The target is a thioredoxin domain-containing protein from a Porticoccaceae bacterium.

Target sequence: MKKFVFILYSAIFLLQSGCSNKGVFELFEGGSLDFGDPGKFVIVNYWAKWCAPCREEIPELNELQQDFLNEVFVVGVNYDQPNEDILMKEKELLKVGFPTLKYDPRSYFGLPPVSVLPETLIIDHDGTLLHRLIGPQTKSSIESLIIGE

Starting minibinder: NSESEREAEAKIEEIKEALREAVKVLPALEFEKLYNVANKEAYEALAKAAEDNGYSEEDVLERLAEVFKEFQRIMESRGWSGYGGAYGLNLQ

Every structure and binding outcome here is a computed prediction, with no experimental measurement behind it.

Q: What happens when G82→P puts a rigid proline into a binder loop?

A: Predicted affinity is essentially unchanged, so the starting design remains the reference, the best design so far. Glycine only grazes the target's P136, and proline does the same.

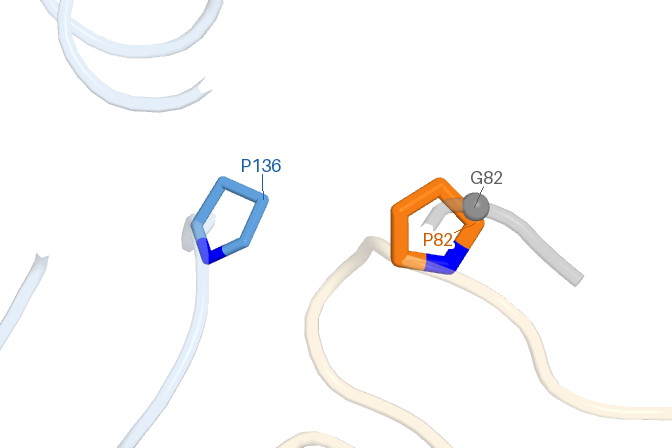
G82→P beside target P136, with the old side chain in gray, the new one in orange and the target in blue. Each close-up shows one of several predicted models, with close polar atoms joined by dashes; a bond that most other predictions lack is treated as absent in the text.

Q: How does the larger side chain of A65→L fare in the binder's helix 3?

A: It is predicted to diminish binding and is dropped. Alanine brushes target R55, whereas leucine rests against E56, a charged neighbor that probably suits it poorly. Elsewhere, binder N36 gains a hydrogen bond to the backbone of target S115, but binder K33, N36 and L64 lose their packing against target V116, L117 and A52, respectively.

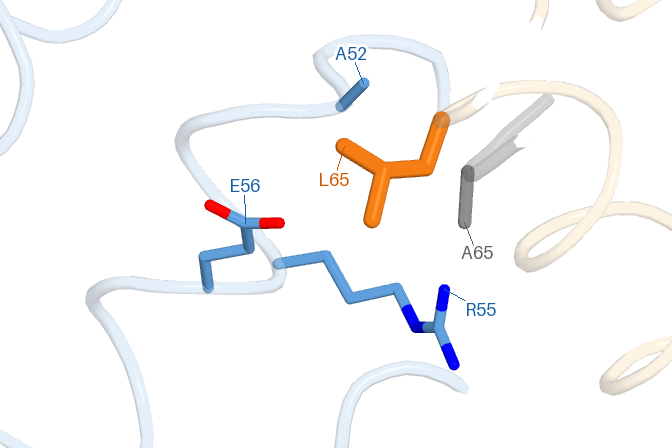
A65→L with target A52, R55 and E56.

Q: And if E32→M removes a charge from binder helix 2?

A: Predicted affinity is higher, and this design becomes the reference. Glutamate hardly reaches the target's V116 and I134, while methionine settles against both. These hydrophobic residues likely prefer a flexible, nonpolar partner to a carboxylate, which is costly to strip of water.

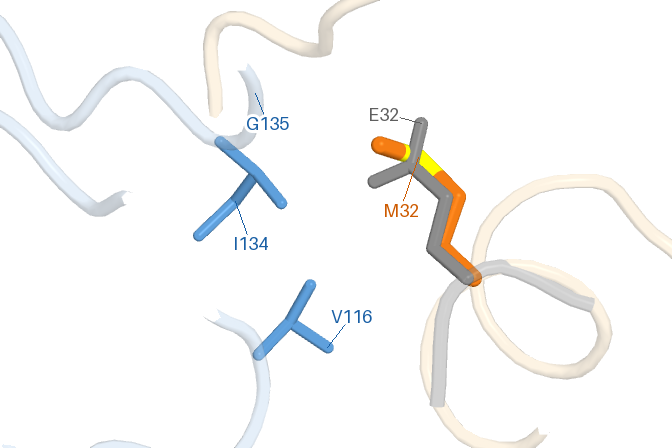
E32→M with target V116, I134 and G135.

Q: What comes of M32→Y + N36→K, a turn apart on that helix?

A: The pair is predicted to boost binding, and both substitutions carry forward. Tyrosine keeps the contact with target V116 and I134. Asparagine lies against target W50 and V116 and hydrogen-bonds to the L117 backbone. The longer lysine trades that bond for bonds to target Y79 and the S115 backbone, while running along W50, S115, V116 and L117. This round cannot divide the credit between the substitutions.

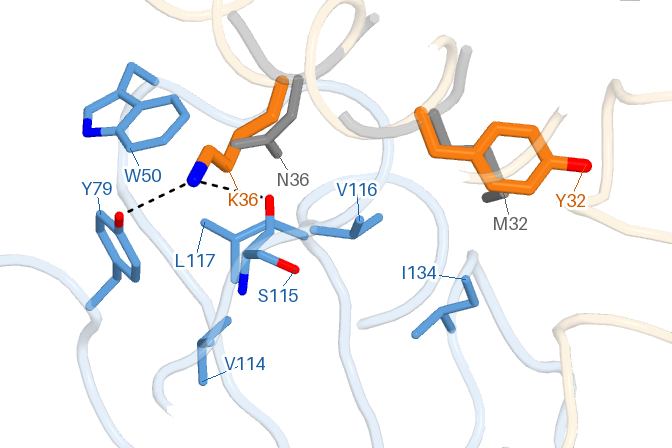
M32→Y + N36→K with target W50, Y79, V114 through L117, and I134.

Q: Suppose L64→Q makes a hydrophobic position in binder helix 3 polar. What follows?

A: Predicted affinity is higher, so Q64 joins Y32 and K36 in the reference. Leucine leans on target W50 and A52. Glutamine instead hydrogen-bonds to the W50 backbone and to target R55, suggesting that its amide satisfies polar groups that a hydrocarbon cannot.

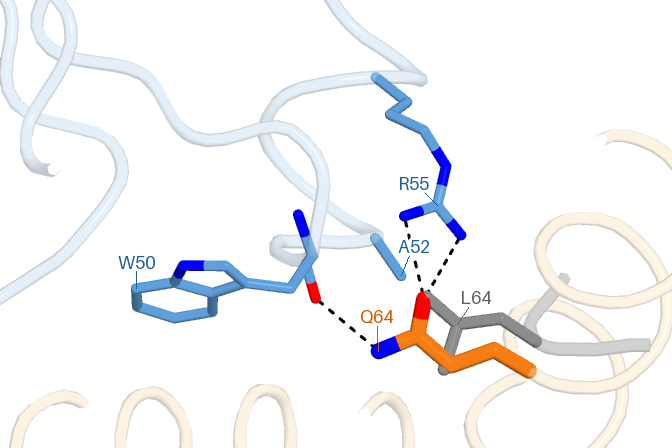
L64→Q with target W50, A52 and R55.

Q: What about Q64→F + G82→D, a ring in helix 3 and an acid in the loop?

A: Predicted affinity is far lower, and neither is kept. Phenylalanine touches target A52 but cannot make glutamine's hydrogen bonds. In the current reference, binder G82 has a backbone hydrogen bond with target P136, which dwindles to a glancing contact with aspartate. Binder Y43 also loses its bond to target K49. Either substitution, or both, could be responsible.

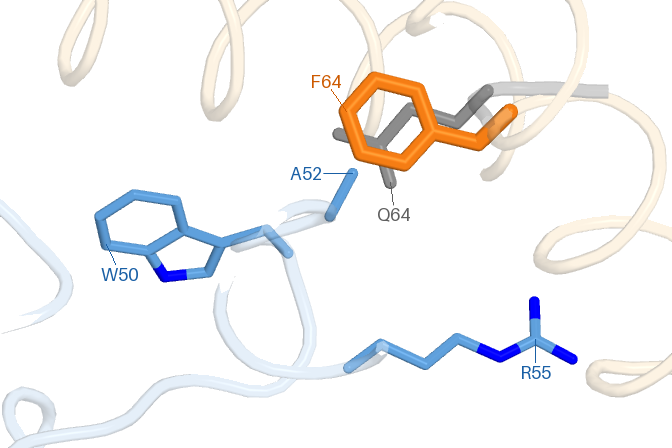
Q64→F with target W50, A52 and R55.

Q: How does a polar side chain do at the neighboring position, with A65→Q?

A: The substitution is predicted to diminish binding, so alanine stays. Glutamine forms a hydrogen bond to target E56, but the binder shifts. Its F68 gains contact with target A52 and P53, while its Y32 leaves target I134 and its N39 moves a hydrogen bond from the backbone of target A52 to that of W50. Since leucine also loses here, small size may matter more than polarity.

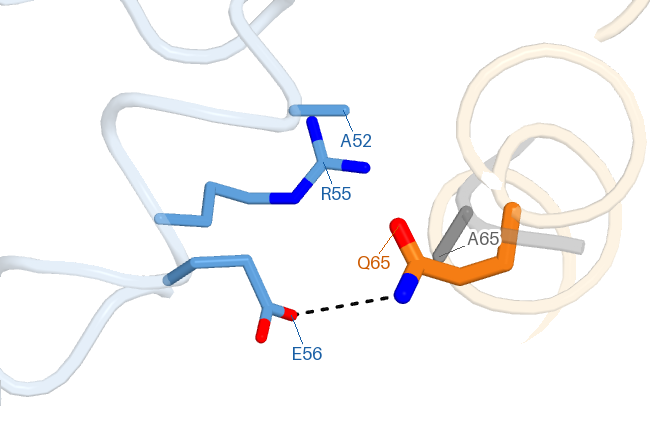
A65→Q with target A52, R55 and E56.

Q: What does L61→F, an aliphatic-to-aromatic swap in helix 3, bring?

A: It gives lower predicted affinity and is set aside. Leucine sits against target R55 and L93, with its backbone hydrogen-bonded to R55. Phenylalanine also reaches target K49 and L94, but that bond disappears, as do binder N39's contacts with target W50 and A52 and binder K36's with L117. The ring may broaden its own footprint at the expense of helix 2's fit.

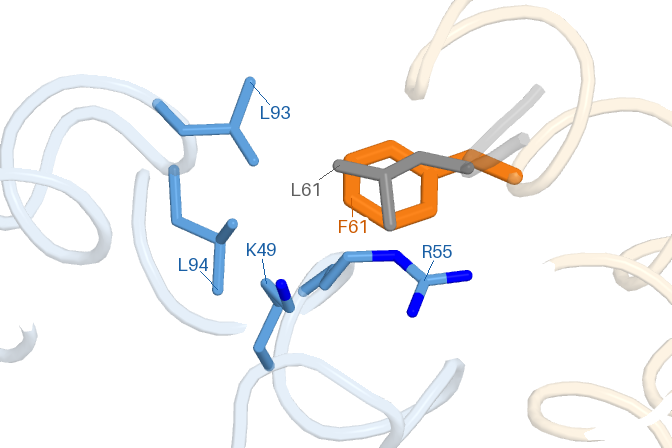
L61→F with target K49, R55, L93 and L94.

Q: Back on helix 2, where does K36→Y lead?

A: Predicted affinity is lower, and lysine remains. Tyrosine still meets target W50, V116 and L117, but lacks the hydrogen bonds to Y79 and the S115 backbone. The binder repositions, its Y32 gaining a bond to the target's L117 backbone and its G82 losing the one to P136. Lysine's slender chain and polar tip appear to fit this site better than a ring.

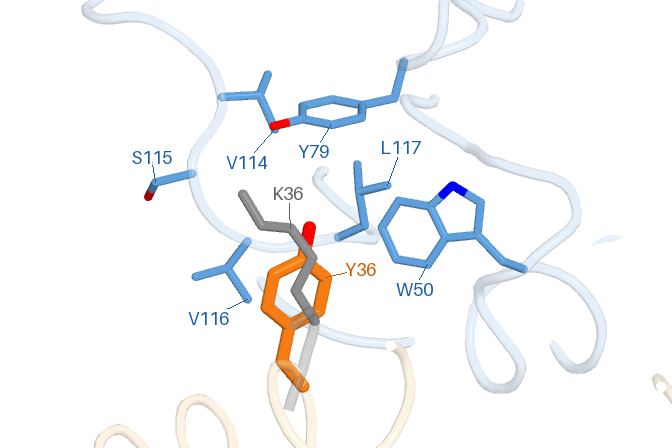
K36→Y with target W50, Y79 and V114 through L117.

Q: What if E57→K reverses a charge on helix 3?

A: The reversal is predicted to diminish binding and is not adopted. Glutamate forms a salt bridge with target K49 and lies against L93. Lysine retains only the L93 contact, probably replacing attraction to K49 with repulsion. Binder Y43's hydrogen bond to K49 goes too.

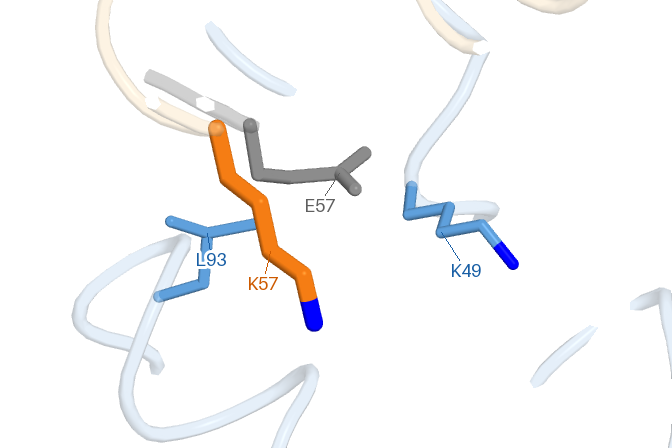
E57→K with target K49 and L93.

Q: How does the helix and loop combination L61→F + G82→A compare?

A: Predicted affinity is about level, so the reference stands. Phenylalanine again adds target K49 and L94 and gives up the bond to R55. Alanine skims target G135 and P136 without glycine's backbone bond. The binder shifts, bringing its F68 against target P53 and P136. Because L61→F alone loses ground, alanine seems to compensate in this setting, though the contacts do not establish how.

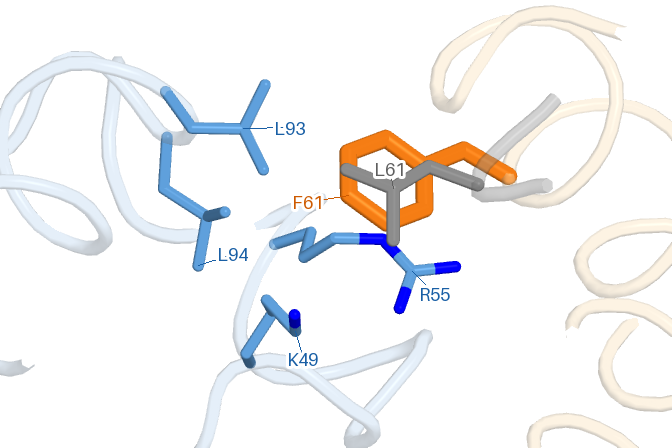
L61→F, from the paired substitution, with target K49, R55, L93 and L94.

Q: What results from K36→R + K40→G, both in helix 2?

A: Predicted affinity is much lower, and the pair is discarded. The variant cannot be placed reliably on the target, so its contacts are unknown. In the reference, both lysines lie against target W50. Glycine removes a side chain and tends to destabilize helices, and arginine may not reproduce K36's hydrogen bonds, but these effects cannot be separated.

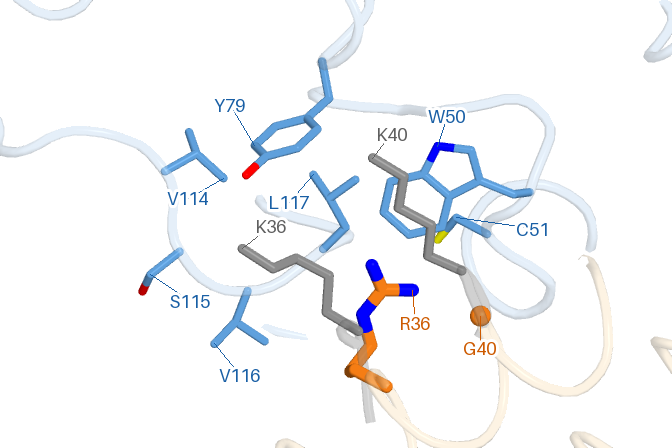
K36→R + K40→G with target W50, C51, Y79 and V114 through L117.

Q: And Q64→K, exchanging an amide for a positive charge?

A: This is predicted to diminish binding greatly, so glutamine stays. No trustworthy bound arrangement emerges. Lysine's side chain cannot accept a hydrogen bond and would bring like charge near target R55, a plausible reason it cannot replace an amide that links R55 and the W50 backbone.

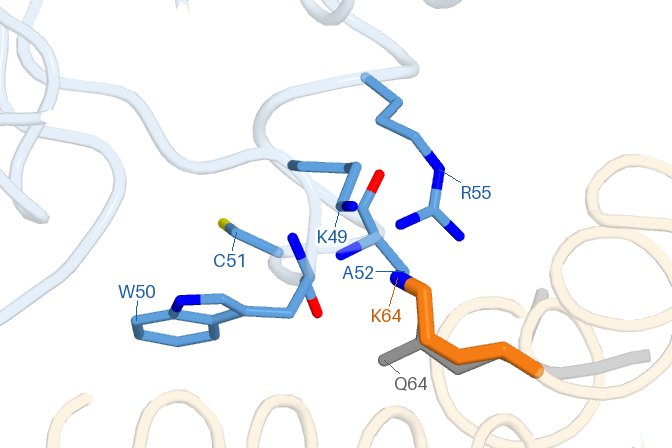
Q64→K laid onto the reference's pose, with target K49, W50, C51, A52 and R55.

Q: What does G84→F do by adding bulk to the binder's loop?

A: Predicted affinity is lower, and glycine is retained. Neither residue touches the target consistently, so direct contacts do not explain the result. The effect may be indirect: binder F68 gains target A52 and P53, while binder Y35 loses P53 and binder N39 loses W50 and A52.

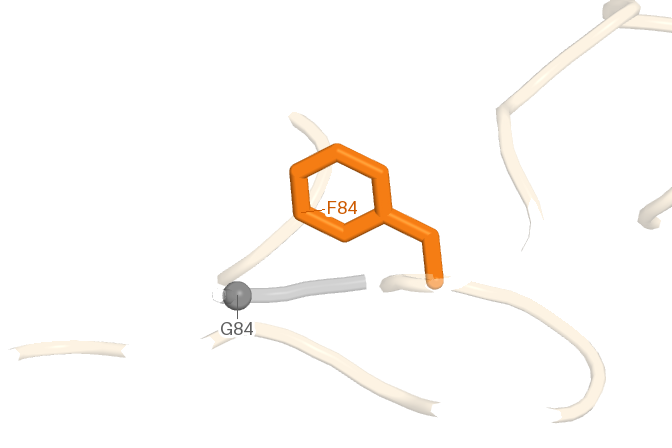
G84→F with the old binder laid onto the new pose and no target residue near enough to draw.

Q: What happens when Y35→R + Y43→D turns aromatic residues on helix 2 into charged ones?

A: The pair is predicted to diminish binding sharply and is rejected. In the reference, binder Y35 covers target P53, while binder Y43 rests on K49 and W50 and hydrogen-bonds to K49. Losing these ring surfaces is a likely cause, but the variant's placement is uncertain and this round isolates neither change.

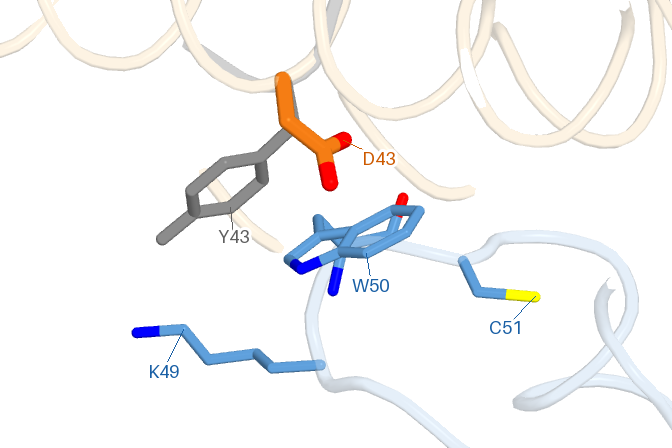
Y43→D laid onto the reference's pose, with target K49, W50 and C51.

Q: What about Y43→A on its own?

A: Predicted affinity is far lower, so tyrosine stays. Again there is no dependable model of the complex. Alanine suits helices and adds no charge, which points to the missing ring and hydroxyl, and their hold on target K49 and W50, as the probable cause.

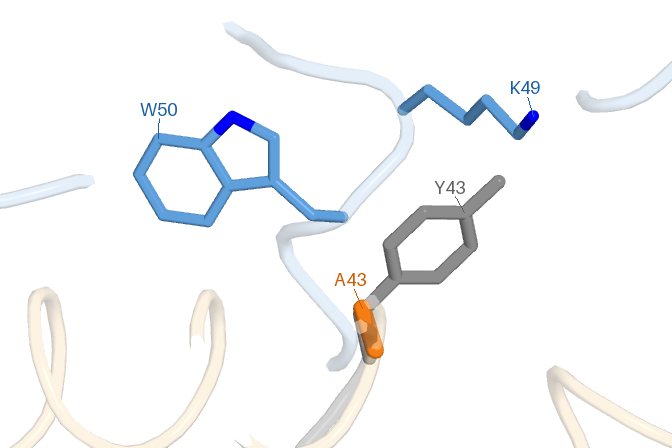
Y43→A with target K49 and W50.

Q: How does helix 3 respond to the shorter side chain of L61→A?

A: The substitution is predicted to diminish binding severely, and the reference is unchanged. Alanine still touches target R55 but loses the backbone bond to it and the contact with L93. The binder shifts, and although its E57 gains a salt bridge to R55, its K36 slips off target L117 and its N39 off W50 and A52. Considered alongside phenylalanine, this suggests that leucine's intermediate size suits the position.

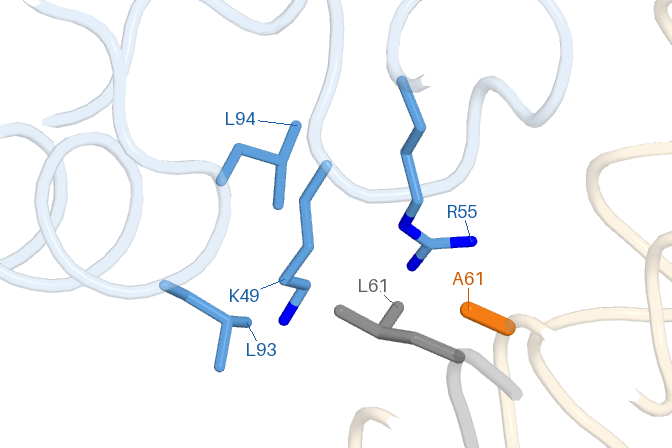
L61→A with target K49, R55, L93 and L94.

The best design overall comes from the fifth round and carries E32→Y + N36→K + L64→Q. Its predicted affinity is far higher than the starting design's, and its interface is modelled with confidence.

Final sequence: NSESEREAEAKIEEIKEALREAVKVLPALEFYKLYKVANKEAYEALAKAAEDNGYSEEDVLERQAEVFKEFQRIMESRGWSGYGGAYGLNLQ

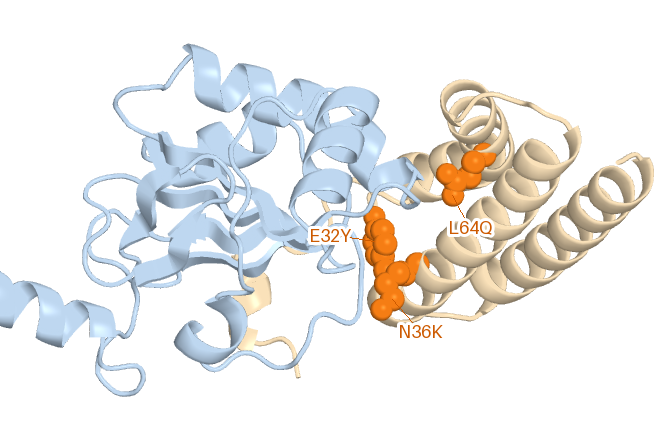
The final complex, with the target in pale blue, the binder in pale orange and the side chains that differ from the start as orange spheres.

What, then, does this target want from a binder? Along helix 2, the predictions favor methionine or tyrosine at 32 to cover target V116 and I134, lysine at 36 to reach Y79 and the S115 backbone, and tyrosine at 43 against K49 and W50. Binder Y35 and K40 also meet the target, at P53 and W50, although their individual importance is untested.

Along helix 3, they favor an acid at 57 opposite target K49, a medium-sized hydrophobic residue at 61 against R55 and L93, and a neutral amide at 64 bonding to R55 and the W50 backbone. They disfavor positive charge at binder positions 57 and 64, bulk at 65 and 84, and trimming Y43 or L61 to alanine. Added contacts often come at the cost of others, so the predictions favor side chains that suit their own patch while leaving both helices seated.